Side-chain changes in a minibinder against a Methanospirillum protein adenylyltransferase

The chemical problem at this site was to cover a largely nonpolar helix, rich in proline, methionine and aromatic surface, while accommodating the acidic and basic side chains around its rim. The target was a protein adenylyltransferase from Methanospirillum, possibly a single domain of it, and the binder was a helical protein of 69 residues. All structures and all gains or losses in binding came from computation, and none was checked by experiment.

Target sequence: MKQENLPKLNKKVISHLSTIQKACTRHRVEKLAVFGSVLTEKGNPGDIDILVTFHDMDPVQYMHEYFGLESALEKIFNLPIDLVEENAIRNPVFREIIAESSIIVYAST

Starting binder sequence: MKFSKETMREIVRFIIKMLRDSGKMTLEEVVEDVNEFKEEFKEENPEEFKEFEEFFKAFLEFLKEKKKQ

Predicted complex (target, then binder):
Amino acid sequence: MKQENLPKLNKKVISHLSTIQKACTRHRVEKLAVFGSVLTEKGNPGDIDILVTFHDMDPVQYMHEYFGLESALEKIFNLPIDLVEENAIRNPVFREIIAESSIIVYAST
Amino acid sequence: MKFSKETMREIVRFIIKMLRDSGKMTLEEVVEDVNEFKEEFKEENPEEFKEFEEFFKAFLEFLKEKKKQ
């Protein structure tokens, strides 16, 4: 019987977890998760893939919070950030695949 | 006033696209793309357009400031 192998959370994410969570609170994030190469045990990723949802807000506020969060995460990781808004993904099958493979690092409430 | 989920998704996709692409574009191309989206939005969503007109102005100014560095 094979044991299920779960993705390992990258040490860069773990070491900055509190700072990531504070940035999420500041920028009205509802949920933030990591996916892709950052989840490999030995990965030294060239960028960080982030899946995000935000609390409801008007479009003007949304543009500020999205840009602000992306900038904050770039400073935290010192790497390019690929920030993907879950609800903006056009293909619902692809959206579910990414969400199922991701590891949640922040969820409000 | 609350917008429909589909309308917000459309706007969010455009925001993200322009935030990603505008650094690779001239100012003229940015203005043209924002105005093109505005006109398409007006045609497709005439009842919601007045509520979004201030957004289009604010977004264009935001992209212009971002490009000035």

In the starting model, binder helices 1 and 3 lay against the target helix carrying P59, V60, Y62, M63, H64, Y66 and F67. Helix 1 also reached the target's E85, A88 and R90. Each step was made on the best design so far, called the parent sequence, and compared with it. All changes were in the binder.

Step 1. M to A at position 8 gave much lower predicted affinity. In the parent sequence, M8 on helix 1 packed against target P59, whereas the variant could not be placed on the target with confidence. Alanine's methyl group probably fell short of the proline ring that the long, flexible methionine had covered.

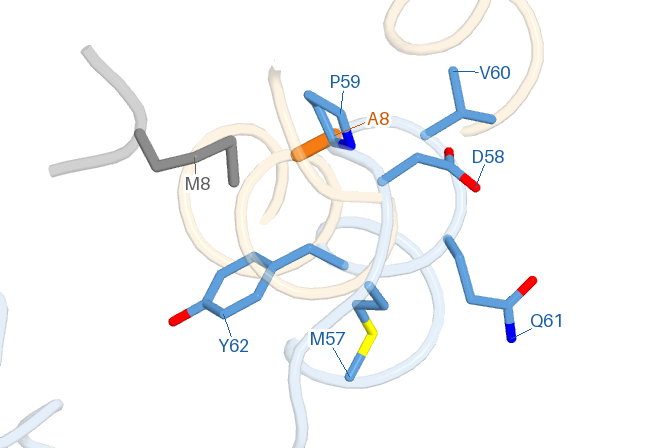
M to A at position 8, overlaid on the parent's pose near target P59 and Y62, with the old side chain gray, the new one orange and target residues blue. Here and below, any dashes link polar atoms that lie close in one sampled model; the text goes by what most predictions agree on, which may be fewer bonds.

Step 2. F to L at position 59, F to A at position 62 and K to N at position 68 together came out far behind in the prediction. On helix 3, binder F59 had rested on target M63, and F62 on M63, H64 and F67, while K68 had no lasting contact. No reliable complex emerged. Removing two aromatic rings from around the target methionine was a plausible cause, though the changes were not separated here.

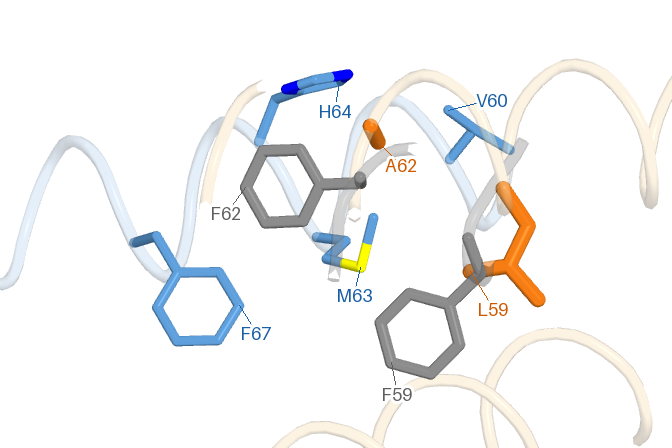
F to L at position 59 and F to A at position 62, with target V60, M63, H64 and F67.

Step 3. The predicted effect of I to T at position 11, L to R at position 19 and F to L at position 55 was strongly negative. Binder I11 had contacted target P59, L19 had lain against Y66 and F67, and F55 had covered P59 and V60. The variant's placement was uncertain. A hydroxyl, a charge and a smaller side chain had all entered nonpolar contacts, and any of them could have contributed.

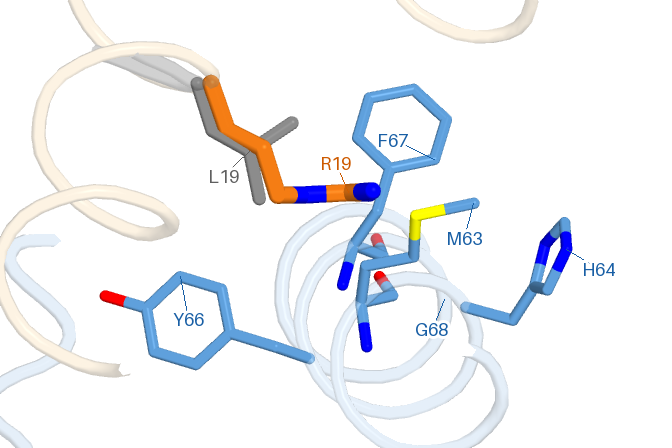
L to R at position 19, overlaid on the parent's pose beside target Y66 and F67.

Step 4. R to Q at position 13 was predicted to destabilize the complex substantially. Binder R13 had hydrogen-bonded to the backbone of target A88 and packed against A88 and R90, despite sharing R90's positive charge. Q13 kept the hydrogen bond and the A88 packing but lost R90, and binder R9 gained a hydrogen bond to the backbone of target N87. Relieving the like-charge pairing thus brought no net benefit. Arginines can stack their flat guanidinium groups, so the R90 contact may have been favorable, although the contacts alone hardly explained so large a drop.

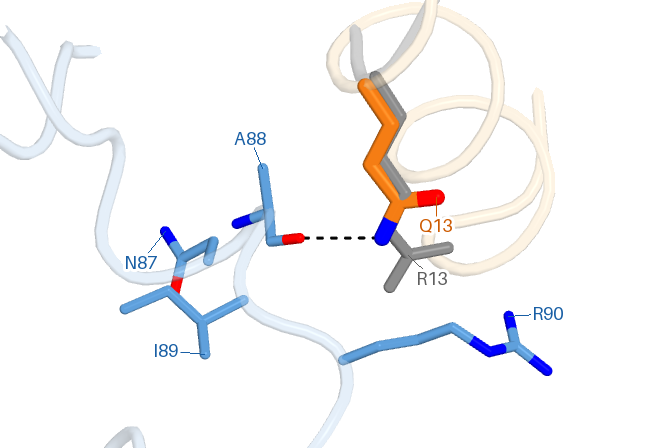
R to Q at position 13, with target N87, A88, I89 and R90.

Step 5. With R to K at position 13 and F to Y at positions 52 and 55, predicted affinity fell sharply. The model no longer settled on a binding position. The parent's R13 had engaged target A88 and R90, its F52 had touched P59, and its F55 both P59 and V60. Tyrosine hydroxyls can be costly to bury without a partner, but their effect could not be separated from that of the lysine.

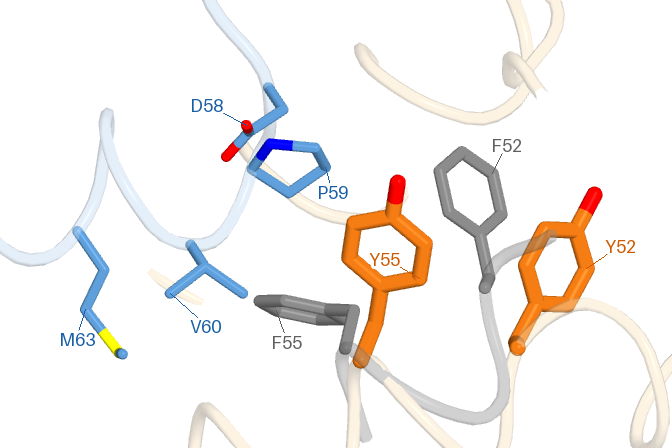
F to Y at positions 52 and 55, with target D58, P59, V60 and M63.

Step 6. L to V at position 19, F to P at position 52 and K to E at position 66 put the variant far behind in the prediction. Binder L19 had met target Y66 and F67, F52 had met P59, and K66 had leaned on F67. No trustworthy arrangement replaced these contacts. Valine is shorter than leucine, proline can disrupt a helix, and glutamate reversed a charge beside an aromatic ring, leaving several possible causes.

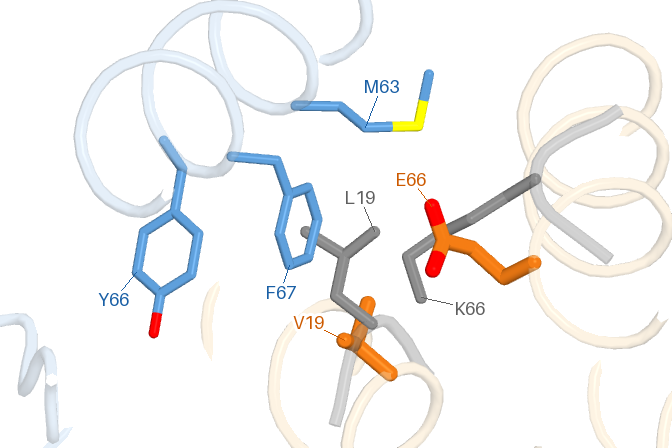
L to V at position 19 and K to E at position 66, with target M63, Y66 and F67.

Step 7. F to A at position 62, this time alone, had a large negative predicted effect. The binder's ring had spanned target M63, H64 and F67, and without it the docking became uncertain. This change was therefore enough to produce a loss like that of step 2, presumably by leaving a broad patch uncovered.

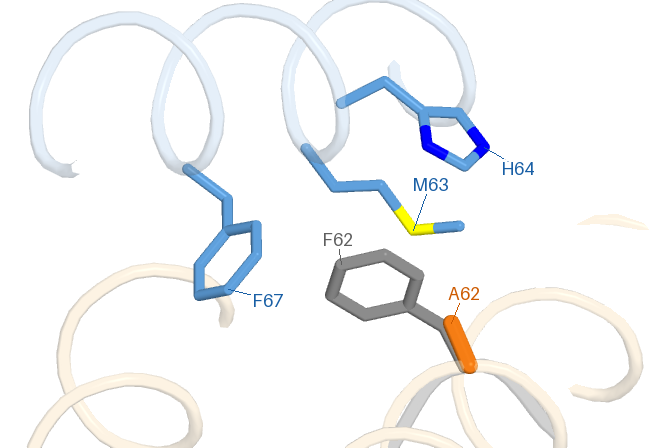
F to A at position 62, overlaid on the parent's pose near target M63, H64 and F67.

Step 8. For F to M at position 62, predicted affinity was also far lower. Methionine preserved nonpolar character and much of the bulk, yet gave no dependable model of the complex. Taken with the alanine result, this suggested that target M63, H64 and F67 suited a flat, rigid ring better than a flexible chain.

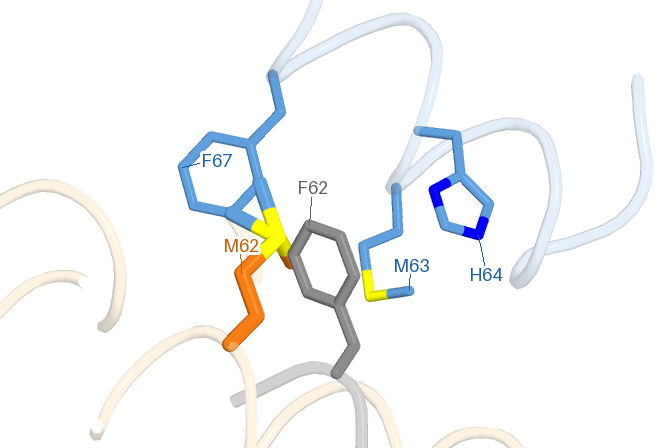
F to M at position 62, with target M63, H64 and F67.

Step 9. I to L at position 15, F to Y at position 52 and F to L at position 55 were together predicted to destabilize the complex greatly. Binder I15 had fitted against target Y62 and M63, with F52 and F55 around P59. The variant found no well-defined position. Each change was chemically modest, which hinted that shape mattered as well as hydrophobicity, without identifying the sensitive residue.

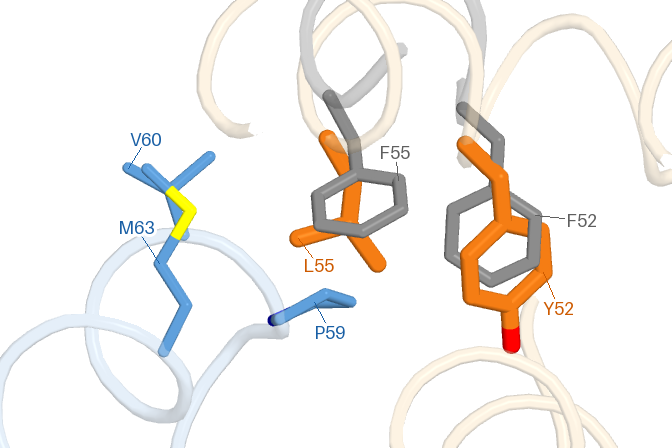
F to Y at position 52 and F to L at position 55, overlaid on the parent's pose near target P59, V60 and M63.

Step 10. A variant with M to A at position 8, I to T at position 15 and D to A at position 21 came out a long way behind in the prediction. Binder M8 had covered target P59 and I15 had contacted Y62 and M63, while D21 had no steady partner. The binding mode was unresolved. Since the position 8 change had done as much alone in step 1, little could be learned about the other two.

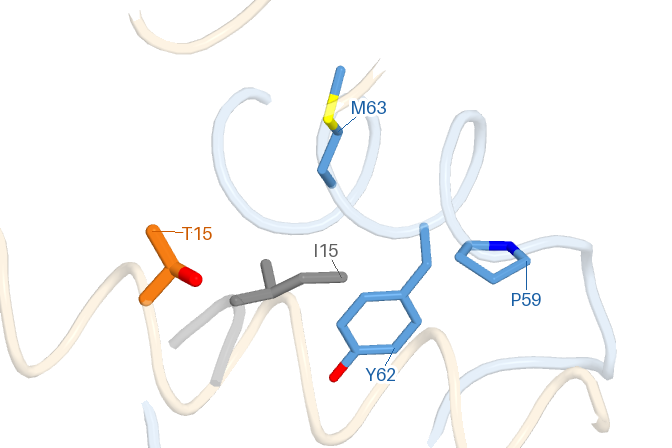
I to T at position 15, overlaid on the parent's pose near target P59, Y62 and M63.

Step 11. R to K at position 13, on its own, lowered predicted affinity greatly. The parent's contacts with target A88 and R90 gave way to an uncertain placement, so this change could have accounted for step 5. Lysine kept the charge but not the planar group with its several hydrogen-bond donors. As glutamine had also fallen short, arginine's reach and shape seemed to matter more than charge or a backbone hydrogen bond alone.

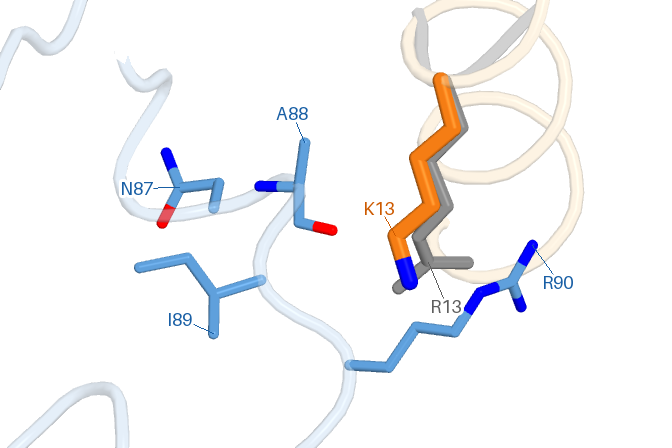
R to K at position 13, overlaid on the parent's pose near target A88 and R90.

Step 12. The predicted effect was heavily negative for R to Y at position 9, I to F at position 16 and K to F at position 66. Binder R9 had grazed target N87, I16 had packed on Y66 and E85, and K66 on F67. No convincing complex was obtained. The new rings may have crowded the interface, particularly at position 16, but none was tested alone.

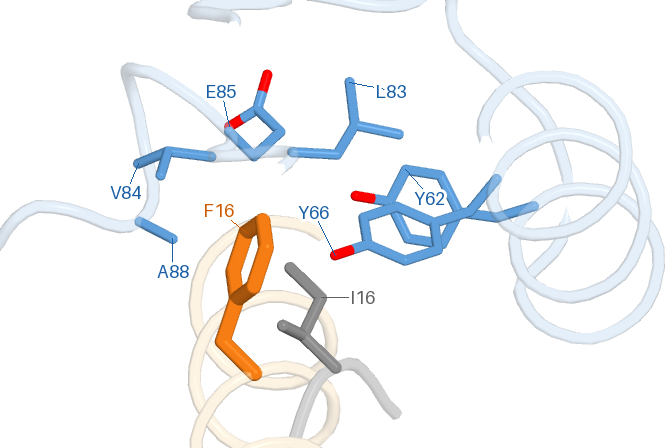
I to F at position 16, with target Y62, Y66, L83, E85 and A88.

Step 13. R to K at position 20 gave higher predicted affinity, and this variant became the parent sequence. On helix 1, R20 had brushed target Y66, D82 and L83, whereas K20 lightly touched only D82. The smaller charged group may have sat more easily beside that aspartate, though such faint contacts did not explain the gain. The same exchange had thus gone in opposite directions at positions 13 and 20.

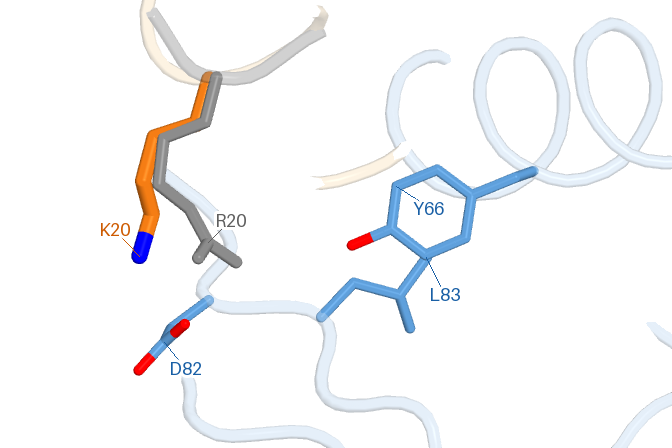
R to K at position 20, with target Y66, D82 and L83.

Step 14. I to L at position 11, R to Y at position 13 and K to F at position 66 left the variant far behind the new parent sequence in the prediction. Binder I11 had only skimmed target P59, R13 had still engaged A88 and R90, and K66 had rested on F67. The variant could not be docked reliably. Steps 4 and 11 made the loss of R13 the leading suspect, without clearing the other changes.

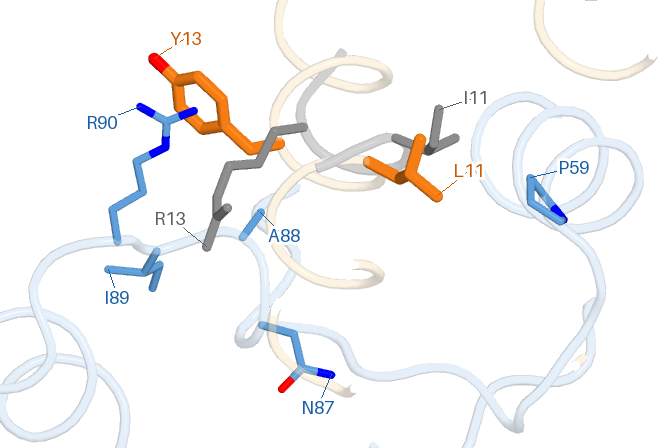
I to L at position 11 and R to Y at position 13, with target P59, A88 and R90.

Step 15. Predicted affinity was much lower after M to V at position 8, I to V at position 11 and L to Y at position 19. In this parent, binder M8 had packed on target P59 and Y62, I11 had grazed P59, and L19 had lain on Y66 and F67. The resulting placement was doubtful. Valine, like alanine, may have been too short at position 8, and tyrosine may have been too bulky at position 19.

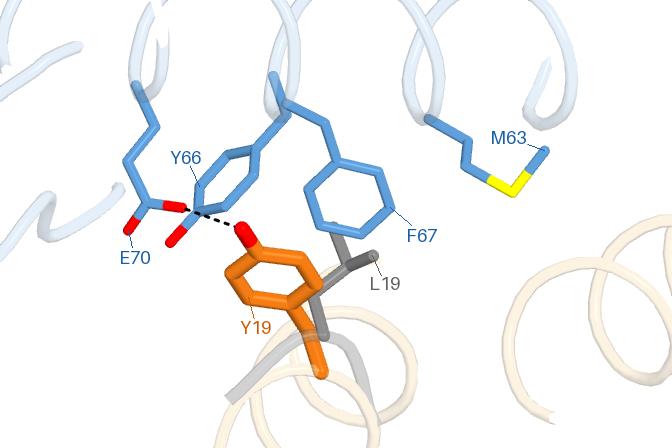
L to Y at position 19, with target M63, Y66, F67 and E70.

Step 16. M to F at position 1, F to Y at position 3 and A to E at position 58 were predicted to stabilize the complex, and all were carried forward. Binder M1 had made no steady contact, but F1 packed along the target loop of D56, M57 and D58. Binder F3 had packed on P59, while Y3 only brushed M57, D58 and P59. On helix 3, binder E58 kept the alanine's contact with target V60, and elsewhere I15 lost its contact with Y62. The added surface covered by F1 was a plausible source of the gain, but no variant isolated it.

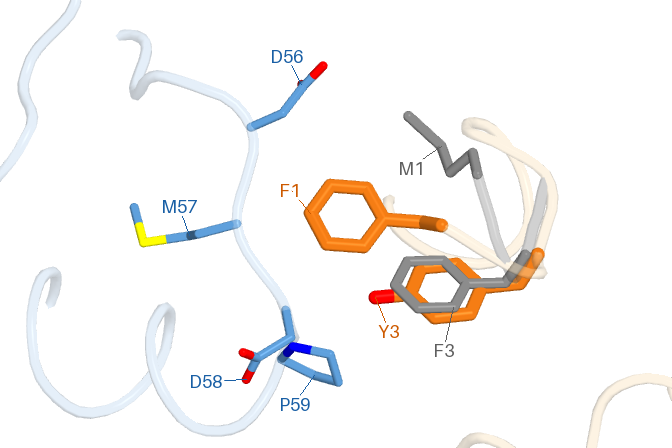
M to F at position 1 and F to Y at position 3, with target D56, M57, D58 and P59.

The design from step 16 was the best overall, differing from the start by F1, Y3, K20 and E58. It came out far ahead of the start in the prediction, with a confidently modelled interface in which binder K20 formed a salt bridge with target D82.

Final binder sequence: FKYSKETMREIVRFIIKMLKDSGKMTLEEVVEDVNEFKEEFKEENPEEFKEFEEFFKEFLEFLKEKKKQ

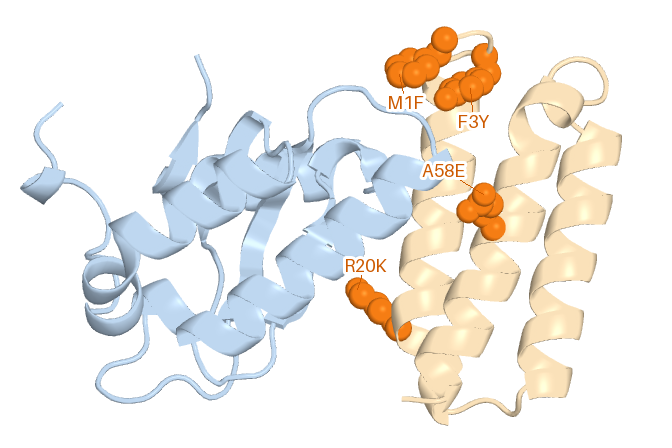
The final complex, with the target pale blue, the binder pale orange and side chains that differ from the start as orange spheres.

For this target, the predictions favored close nonpolar cover of the helix from P59 to F67. The clearest preferences in the binder were a long methionine at position 8 over target P59 and Y62, phenylalanine at position 62 across M63, H64 and F67, and arginine at position 13 against A88 and R90, despite the like charge. Binder V12, I15, I16, L19, F52, F55, F59 and K66 filled out the modelled interface, but none was changed alone, so their individual requirements remained open.

The predicted gains came at the edges, from lysine at position 20 near target D82 and from the group of changes that laid an aromatic ring along the D56 to D58 loop. The predictions argued against shortening M8, removing the ring of F62, replacing R13 even with lysine, or altering the size or polarity of several central side chains at once.